# Fitting a minibinder to a DUF551 domain

An exposed hydrophobic patch bordered by charges poses a double problem. A binder must cover the nonpolar groups closely, and it must also compensate any polar group that it takes out of water. The target here, a DUF551 domain-containing protein from a marine sediment metagenome, presents such a site: aromatic and aliphatic side chains on its strands, flanked by loops rich in proline and lysine.

Target sequence: MTGWINSKALKPKEKQWVLVSNGRQVFIAEYFKYVDKFYLKDVEFKATHWMPLPKPPKMKKINPLHP

Starting minibinder, 94 residues: DDLDRIPVDIDIVEPPPDPDEPNVRNFSVEATDKDGVTISTLARAEGDDLAIWMVSPKGHVLAAETDIEGLDLDAVIRYVRKYLHVEMIALENQ

The predicted pose of the binder on its target:
């Protein structure tokens, strides 16, 4: 697991979806470059750190979404 | 099905697509259980590929990518409720 990126040191791309944290909680949020803010839908999340979403593993023929 | 009766409040938003990725649809899904624990989910659909990320407030992340035959949003919501959210809530409670 790679480390968290300080949001003051490096910014995501416009409209990039990332993991965000305030040191207590983790969510998935969208970054908006023009206002320099992370949003959970229509509410700003004050992220101290973020990281890129991990690359998901591919699922095989057996679909885990079917019981 | 009893799985459709799991007491999880689902809130879904499809934001406008990123102009750099016009064929990608993103769905932000928040599931909140009866105790107020919110699991944050992103579903990303591109063609026949569906990628899902779920994260708990403690930072437990599950990620999966699968092939689909056409996007049926109701089926995606049911699967998010059934497998990814229930599993994440169970992990959070360990």
């Amino acid at each position: 697991m790679t480390g968290w990126i300080n949001s003051k040191a490096l910014k995501p791309k416009e409209k990039q979806w990332v993991l965000v944290s305030n040191g207590r909680q983790v969510f998935i949020a969208e970054y908006f470059k023009y206002v320099d803010k992370f949003y959970l839908k229509d509410v700003e999340f004050k992220a101290t750190h973020w990281m890129p979403l991990p690359k998901p593993p591919k699922m095989k023929k057996i679909n885990p979404l079917h019981p | 099905d009893d799985l459709d009766r799991i007491p999880v409040d689902i809130d879904i938003v499809e934001p406008p697509p990123d102009p750099d990725e016009p064929n990608v649809r993103n769905f932000s899904v928040e599931a909140t259980d009866k105790d107020g624990v919110t699991i944050s989910t992103l579903a990303r659909a591109e063609g026949d590929d569906l990628a899902i990320w779920m994260v708990s407030p403690k930072g437990h992340v599950l990620a999966a990518e699968t092939d689909i035959e056409g996007l049926d949003l109701d089926a995606v919501i049911r699967y998010v409720r059934k497998y990814l959210h229930v599993e994440m809530i169970a992990l959070e409670n360990q």

All structures and binding effects described here are computed, and none is measured. Each round makes two mutations in the binder and compares the variant with the current lead, which at first is the starting design.

## The tryptophan and lysine contacts, and the helix

Round 1 combines Pro15Val with Tyr79Glu. The binder's loop residue Pro15 rests on target Trp17, and its helical Tyr79 lies against target Leu65. The variant is predicted to lose affinity and is set aside. Val15 only grazes Trp17, Glu79 finds no steady partner, and the binder's Asn26 and Ser28 also leave Trp17, while its Val55 leaves target Leu19. Poorer coverage of nonpolar surface is a likely cause, though either mutation could be responsible.

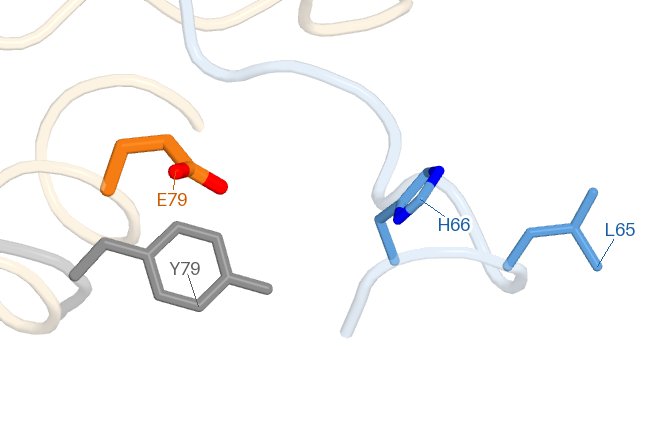
Tyr79Glu near target Leu65 and His66, with the old side chain gray, the new one orange and target residues blue. These views use one predicted model apiece and draw its polar contacts as dashes; the text counts only contacts that most of the models share.

Round 2 makes Asp11His and Tyr79Asn. Asp11, on the binder's first strand, packs against target Lys41 and forms a salt bridge with it; Tyr79 again starts on target Leu65. If these mutations are made, the binder is expected to bind far worse, and no reliable arrangement of the complex emerges. Histidine lacks the negative charge that suits lysine, which may contribute, but there are no dependable new contacts to check.

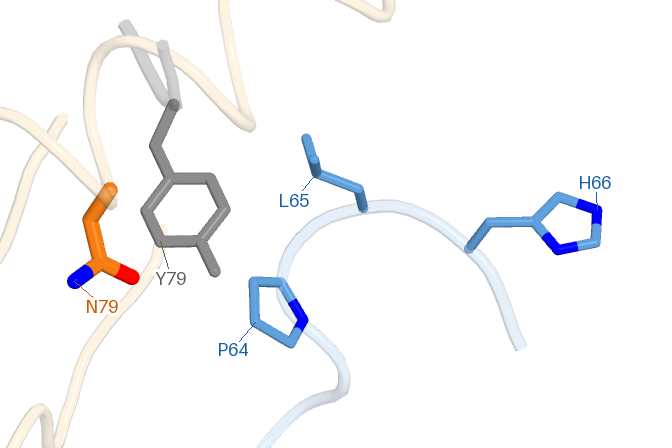
Tyr79Asn beside target Pro64, Leu65 and His66.

Round 3 pairs Ser28Asn with Pro57Ala. Ser28, on the second strand, touches target Trp17, and Pro57, in a loop, makes a backbone hydrogen bond with target Val26. The prediction is sharply reduced binding, with the binder's placement uncertain. Asparagine may crowd the indole ring, or alanine may loosen a loop that proline holds in position for its hydrogen bond.

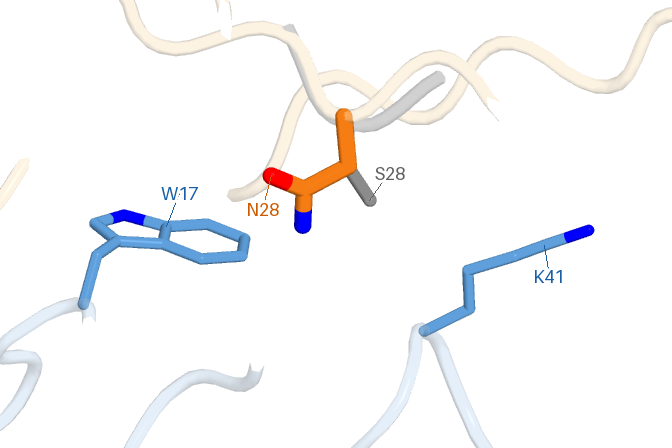
Ser28Asn near target Trp17 and Lys41, with the variant laid onto the current lead's pose.

## The proline-rich segment and the margins

Round 4 introduces Ala63Val and Glu65Phe on the binder's fifth strand. Both original residues touch target Pro56. Glu65 also packs and forms a salt bridge with target Lys58, and its backbone hydrogen-bonds to target Pro57 and Met59. The sequence containing these mutations binds more loosely in the model. Val63 shifts to target Pro54, which the binder's Trp53 no longer packs against, and Phe65 keeps only the Pro56 contact. The added bulk may disturb the backbone pairing between the chains.

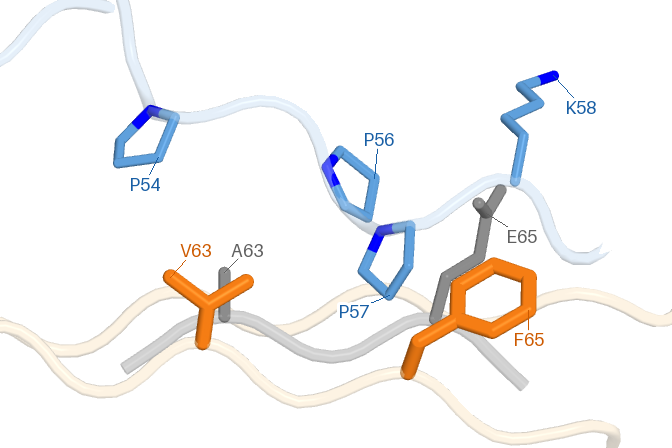
Glu65Phe and Ala63Val along target Pro54, Pro56, Pro57 and Lys58.

Round 5 makes Trp53Ile and Ala64Ile. Trp53, on the fourth strand, spans target Leu53, Pro54 and Pro56 and hydrogen-bonds to the Pro54 backbone; Ala64 touches target Met59. This variant loses much of its predicted affinity and has no well-defined binding mode. An indole offers prolines a broad, flat face and carries an NH donor, and isoleucine supplies neither. Crowding at position 64 could also contribute.

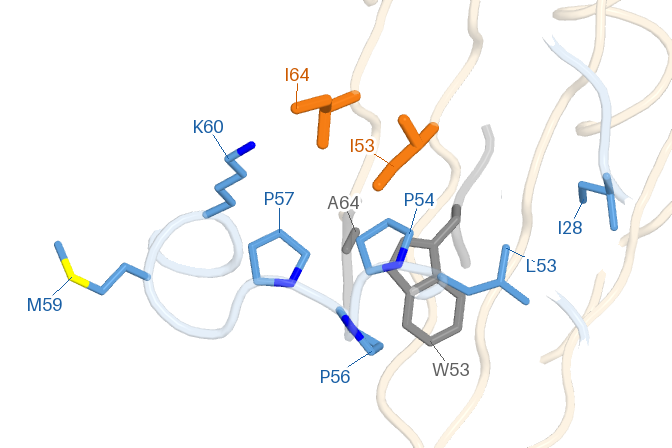
Trp53Ile and Ala64Ile among target Ile28, Leu53, Pro54, Pro56 and Met59.

Round 6 brings two conservative mutations, Asp11Glu and Tyr79Phe, to the residues that meet target Lys41 and Leu65, respectively. With both in place, binding is expected to be far worse, and the model cannot place the binder with confidence. Glutamate keeps the charge, so if position 11 is responsible, side-chain length matters as well. The missing hydroxyl at position 79 is not excluded.

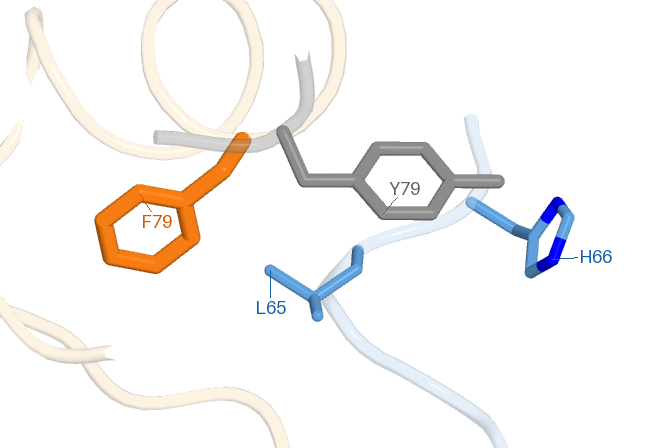
Tyr79Phe near target Leu65 and His66, with the variant superimposed on the current lead's pose.

Round 7 combines Asp18Gly with Ser56Trp. The binder's loop residue Asp18 packs against target Lys15, while Ser56, on the fourth strand, only brushes target Val26. The computed verdict is enhanced binding, and the variant becomes the current lead. Neither new residue makes much contact: Gly18 skims target Glu14 and Lys15, and Trp56 remains at the fringe of Val26. Their neighbors do gain, as the binder's Pro19 settles on target Glu14 and its Pro57 on target Gln25, although its Val61 eases away from target Leu19 and Pro54. The benefit may come indirectly, through a better fit of the loops.

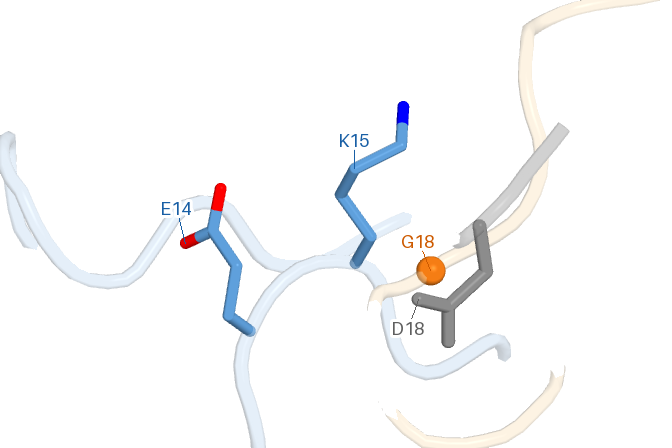
Asp18Gly beside target Glu14 and Lys15.

Round 8 makes Pro17Gly and Ala51Ser. The binder's Pro17, in a loop, lightly touches target Lys15, and Ala51, on the fourth strand, lightly touches target Pro56. The resulting sequence is modelled as binding more loosely and is dropped. Both contacts stay marginal, but the binder's Ser40 loses its hydrogen bond to the backbone of target Ile28. The local contacts do not explain the result; a second consecutive glycine may leave the loop too flexible.

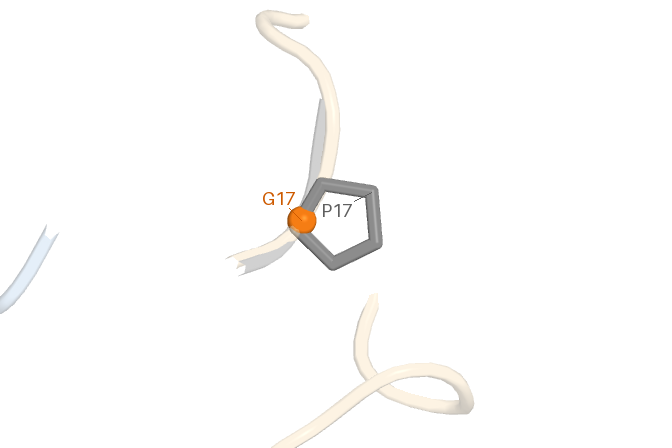
Pro17Gly, with no target residue close enough to be drawn.

Round 9 pairs Asp20Lys with Trp53Leu. Asp20, in the same loop, forms a salt bridge with target Lys13, and Trp53 covers target Leu53, Pro54 and Pro56. The variant suffers a large predicted loss of affinity, leaving no trustworthy pose. The charge reversal could set lysine against lysine, and leucine lacks the indole's area and hydrogen-bond donor.

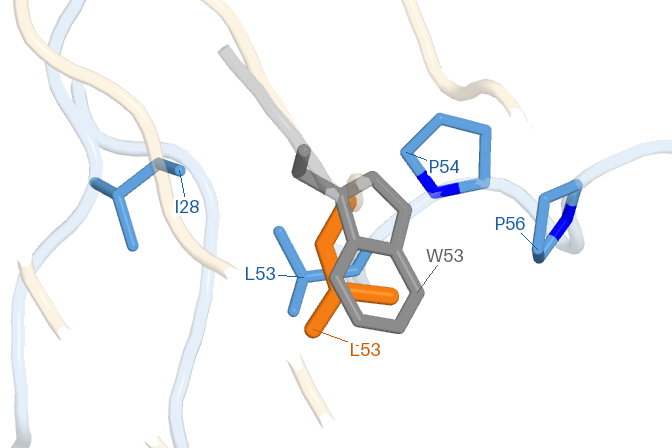
Trp53Leu near target Ile28, Leu53, Pro54 and Pro56, with the variant laid onto the current lead's pose.

Round 10 repeats Trp53Leu, now with Ser40Tyr. Ser40, on the third strand, sits against target Phe27 and Ile28 and hydrogen-bonds to the Ile28 backbone. If this pair is introduced, the binder is expected to bind far worse, again without a settled position. Tyrosine may be too large for the serine's niche. Every replacement of Trp53 accompanies a large predicted loss, which suggests that the indole matters, although it is never changed alone.

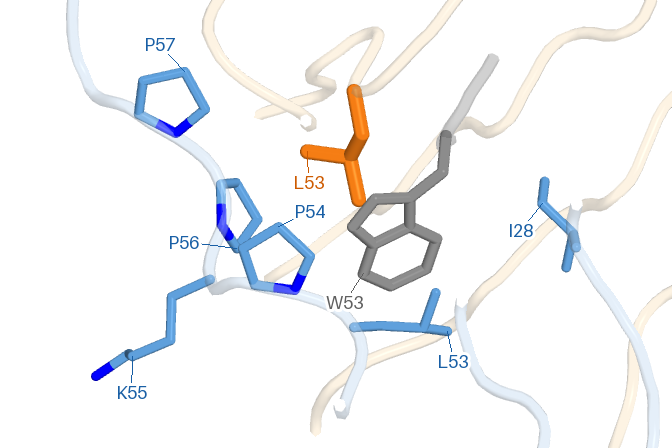
Trp53Leu beside target Ile28, Leu53, Pro54 and Pro56.

## The charged rim

Round 11 makes Pro15Arg and Thr66Val. Pro15 rests on target Trp17, and Thr66, on the fifth strand, is in faint contact with target Met59 and Lys60. The prediction is enhanced binding, and both mutations pass into the current lead. Arg15 keeps the packing on Trp17 and adds a salt bridge to target Glu30, despite approaching the like charge of target Lys15. Val66 only skims target Met59 and Ile62, while the binder's Glu65 regains a backbone hydrogen bond to target Pro57. Arginine plausibly suits position 15 because it can lie along the ring and reach the acid, which the valine of round 1 cannot. Val66 may help by favoring a strand conformation.

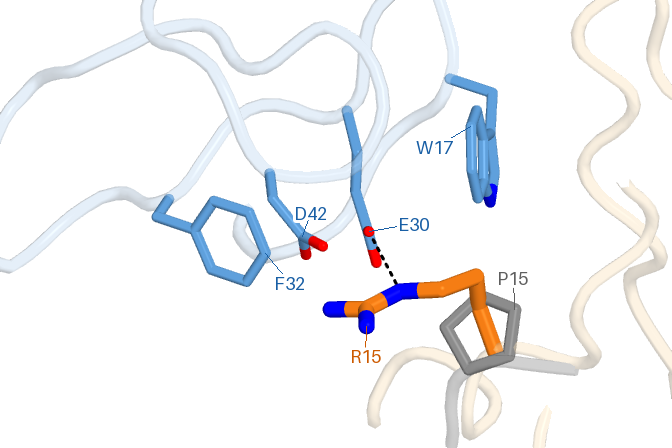
Pro15Arg among target Trp17, Glu30, Phe32 and Asp42.

Round 12 combines Glu65Arg with Tyr79Phe. In the current lead, Glu65 packs on target Pro56 and Lys58 and pairs with the backbone of target Pro57 and Met59, but no longer forms a salt bridge; Tyr79 hydrogen-bonds to target Asn63. The new sequence binds with about the same computed tightness, so the lead is unchanged. Arg65 preserves the packing and backbone bonds even with Lys58 close by, and Phe79 has no steady contact. Set beside round 4, this suggests that position 65 needs a flexible side chain compatible with backbone pairing more than a particular charge. The tolerance of Phe79 also casts suspicion on Asp11Glu in round 6, though the lead has since changed.

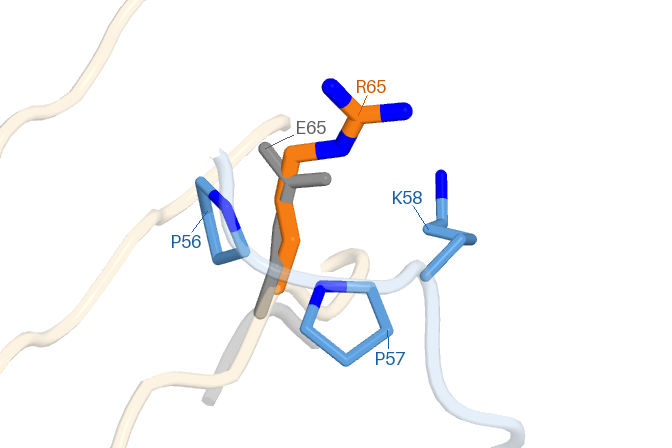
Glu65Arg alongside target Pro56, Pro57 and Lys58.

## The target's strands

Round 13 makes Ser40Ala and Pro57Trp. Ser40 contacts target Phe27 and Ile28, including the Ile28 backbone, and Pro57 packs on target Gln25 while bonding to the backbone of target Val26. The variant is predicted to lose a great deal of affinity, and its docking is uncertain. Alanine removes the hydroxyl, and tryptophan replaces a compact, constrained ring with a bulky group; either could unsettle the fit along this target strand.

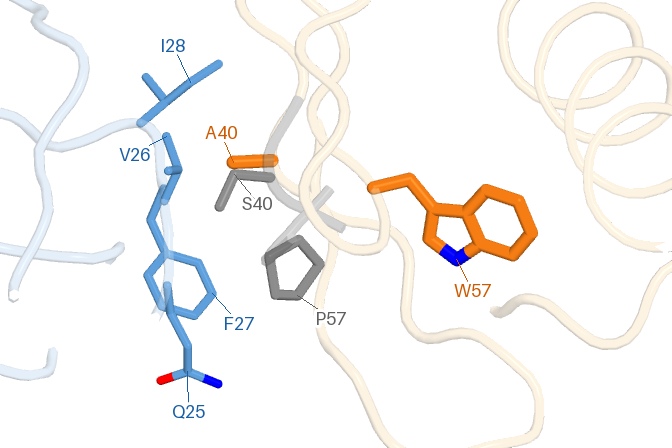
Ser40Ala and Pro57Trp along target Gln25, Val26, Phe27 and Ile28, with the variant laid onto the current lead's pose.

Round 14 pairs Pro57Ser with Tyr83Gln. Pro57 meets target Gln25 and Val26 as before, and the helical Tyr83 now just grazes target Met59. With these mutations, the binder is expected to bind far worse, and no convincing complex results. Alanine, tryptophan and serine at position 57 all accompany large predicted losses. Their shared lack of proline's backbone constraint is a plausible cause, though each comes with a second mutation.

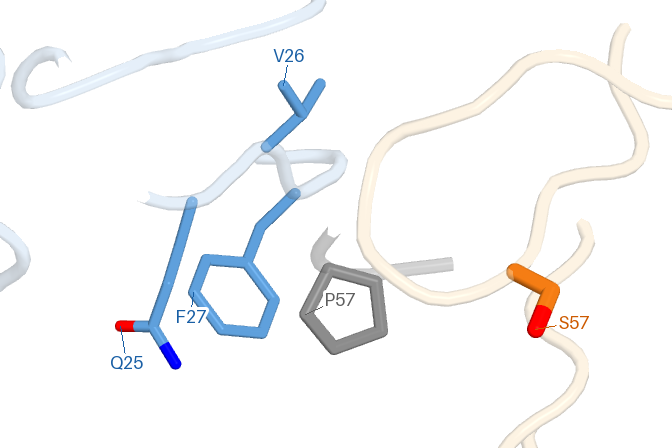
Pro57Ser near target Gln25, Val26 and Phe27, with the variant superimposed on the current lead's pose.

Round 15 introduces Leu42Lys and Lys82Arg. Leu42, on the third strand, packs against target Trp17 and Ile28, while the helical Lys82 has no steady partner. The computed result is greatly reduced binding. Lys42 still touches both target residues, Arg82 reaches target Ile62, and the binder's Trp53 and Val61 pick up target Trp17 and Leu19, respectively. However, the binder's Arg15 leaves Trp17, and its Pro16 loses a backbone hydrogen bond to target Lys15. The likely cost is a charge placed on a nonpolar patch, together with displacement of the loop.

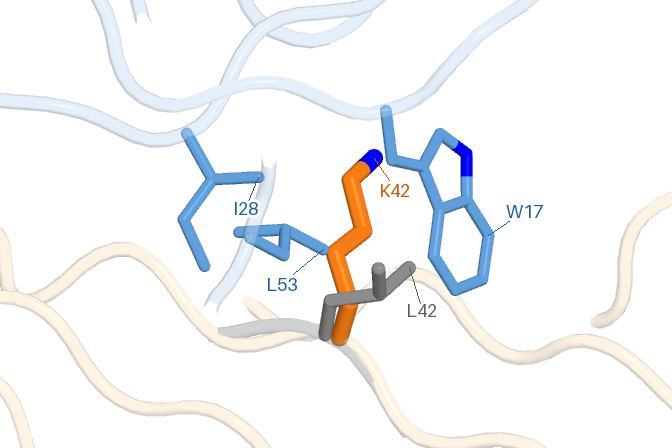
Leu42Lys among target Trp17, Ile28 and Leu53.

Round 16 makes Val61Leu and Tyr83Met. Val61, on the fifth strand, scarcely reaches target Leu19 and Pro54, and Tyr83 scarcely reaches target Met59. The sequence containing this pair is modelled as binding more tightly and becomes the current lead. Leu61 packs against both Leu19 and Pro54, whereas Met83 makes no steady contact. Leucine's extra reach probably restores the packing that slackened in round 7, although the two mutations are not tested separately.

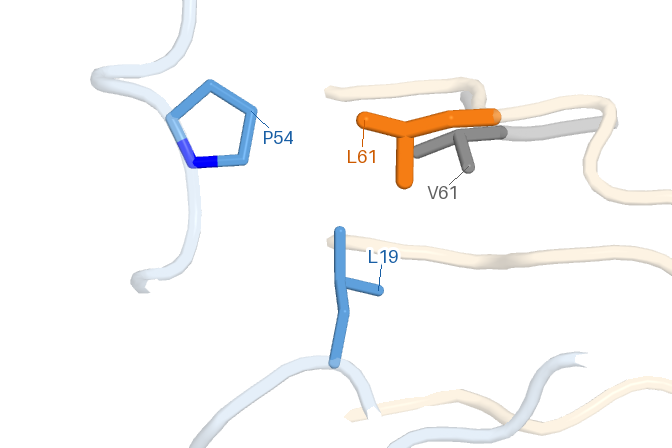
Val61Leu beside target Leu19 and Pro54.

## The assembled interface

The best design overall carries Pro15Arg, Asp18Gly, Ser56Trp, Val61Leu, Thr66Val and Tyr83Met. Its interface is modelled with confidence, and its predicted binding is far better than that of the starting design.

Final sequence: DDLDRIPVDIDIVERPPGPDEPNVRNFSVEATDKDGVTISTLARAEGDDLAIWMVWPKGHLLAAEVDIEGLDLDAVIRYVRKMLHVEMIALENQ

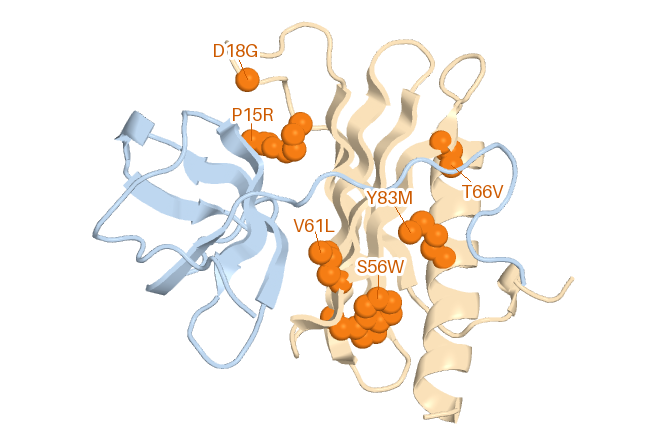
The final complex, with the target pale blue, the binder pale orange and the side chains that differ from the start as orange spheres.

The predictions favor a closely fitted nonpolar center. Binder position 53 appears to need tryptophan, covering target Leu53, Pro54 and Pro56. Aliphatic side chains suit the surface beside it: Leu42 on target Trp17 and Ile28, Val55 on target Leu19 and Val26 through Ile28, and Leu61 on target Leu19 and Pro54. The binder's Pro57 and a flexible residue at 65 support backbone pairing, while the small Ser28, Ser40 and Ala63 are best retained.

At the rim, the predictions favor arginine at binder position 15, reaching across target Trp17 to Glu30, and a short acid at 11 facing target Lys41. The binder's Asp49 and Asp67 complement target Lys58. The helix makes no steady contact in the final model and seems more permissive. Judging from these paired mutations, a designer should avoid an aliphatic replacement at 53, the loss of proline at 57, a charge at 42, and extra bulk where small side chains or backbone bonds hold the chains close.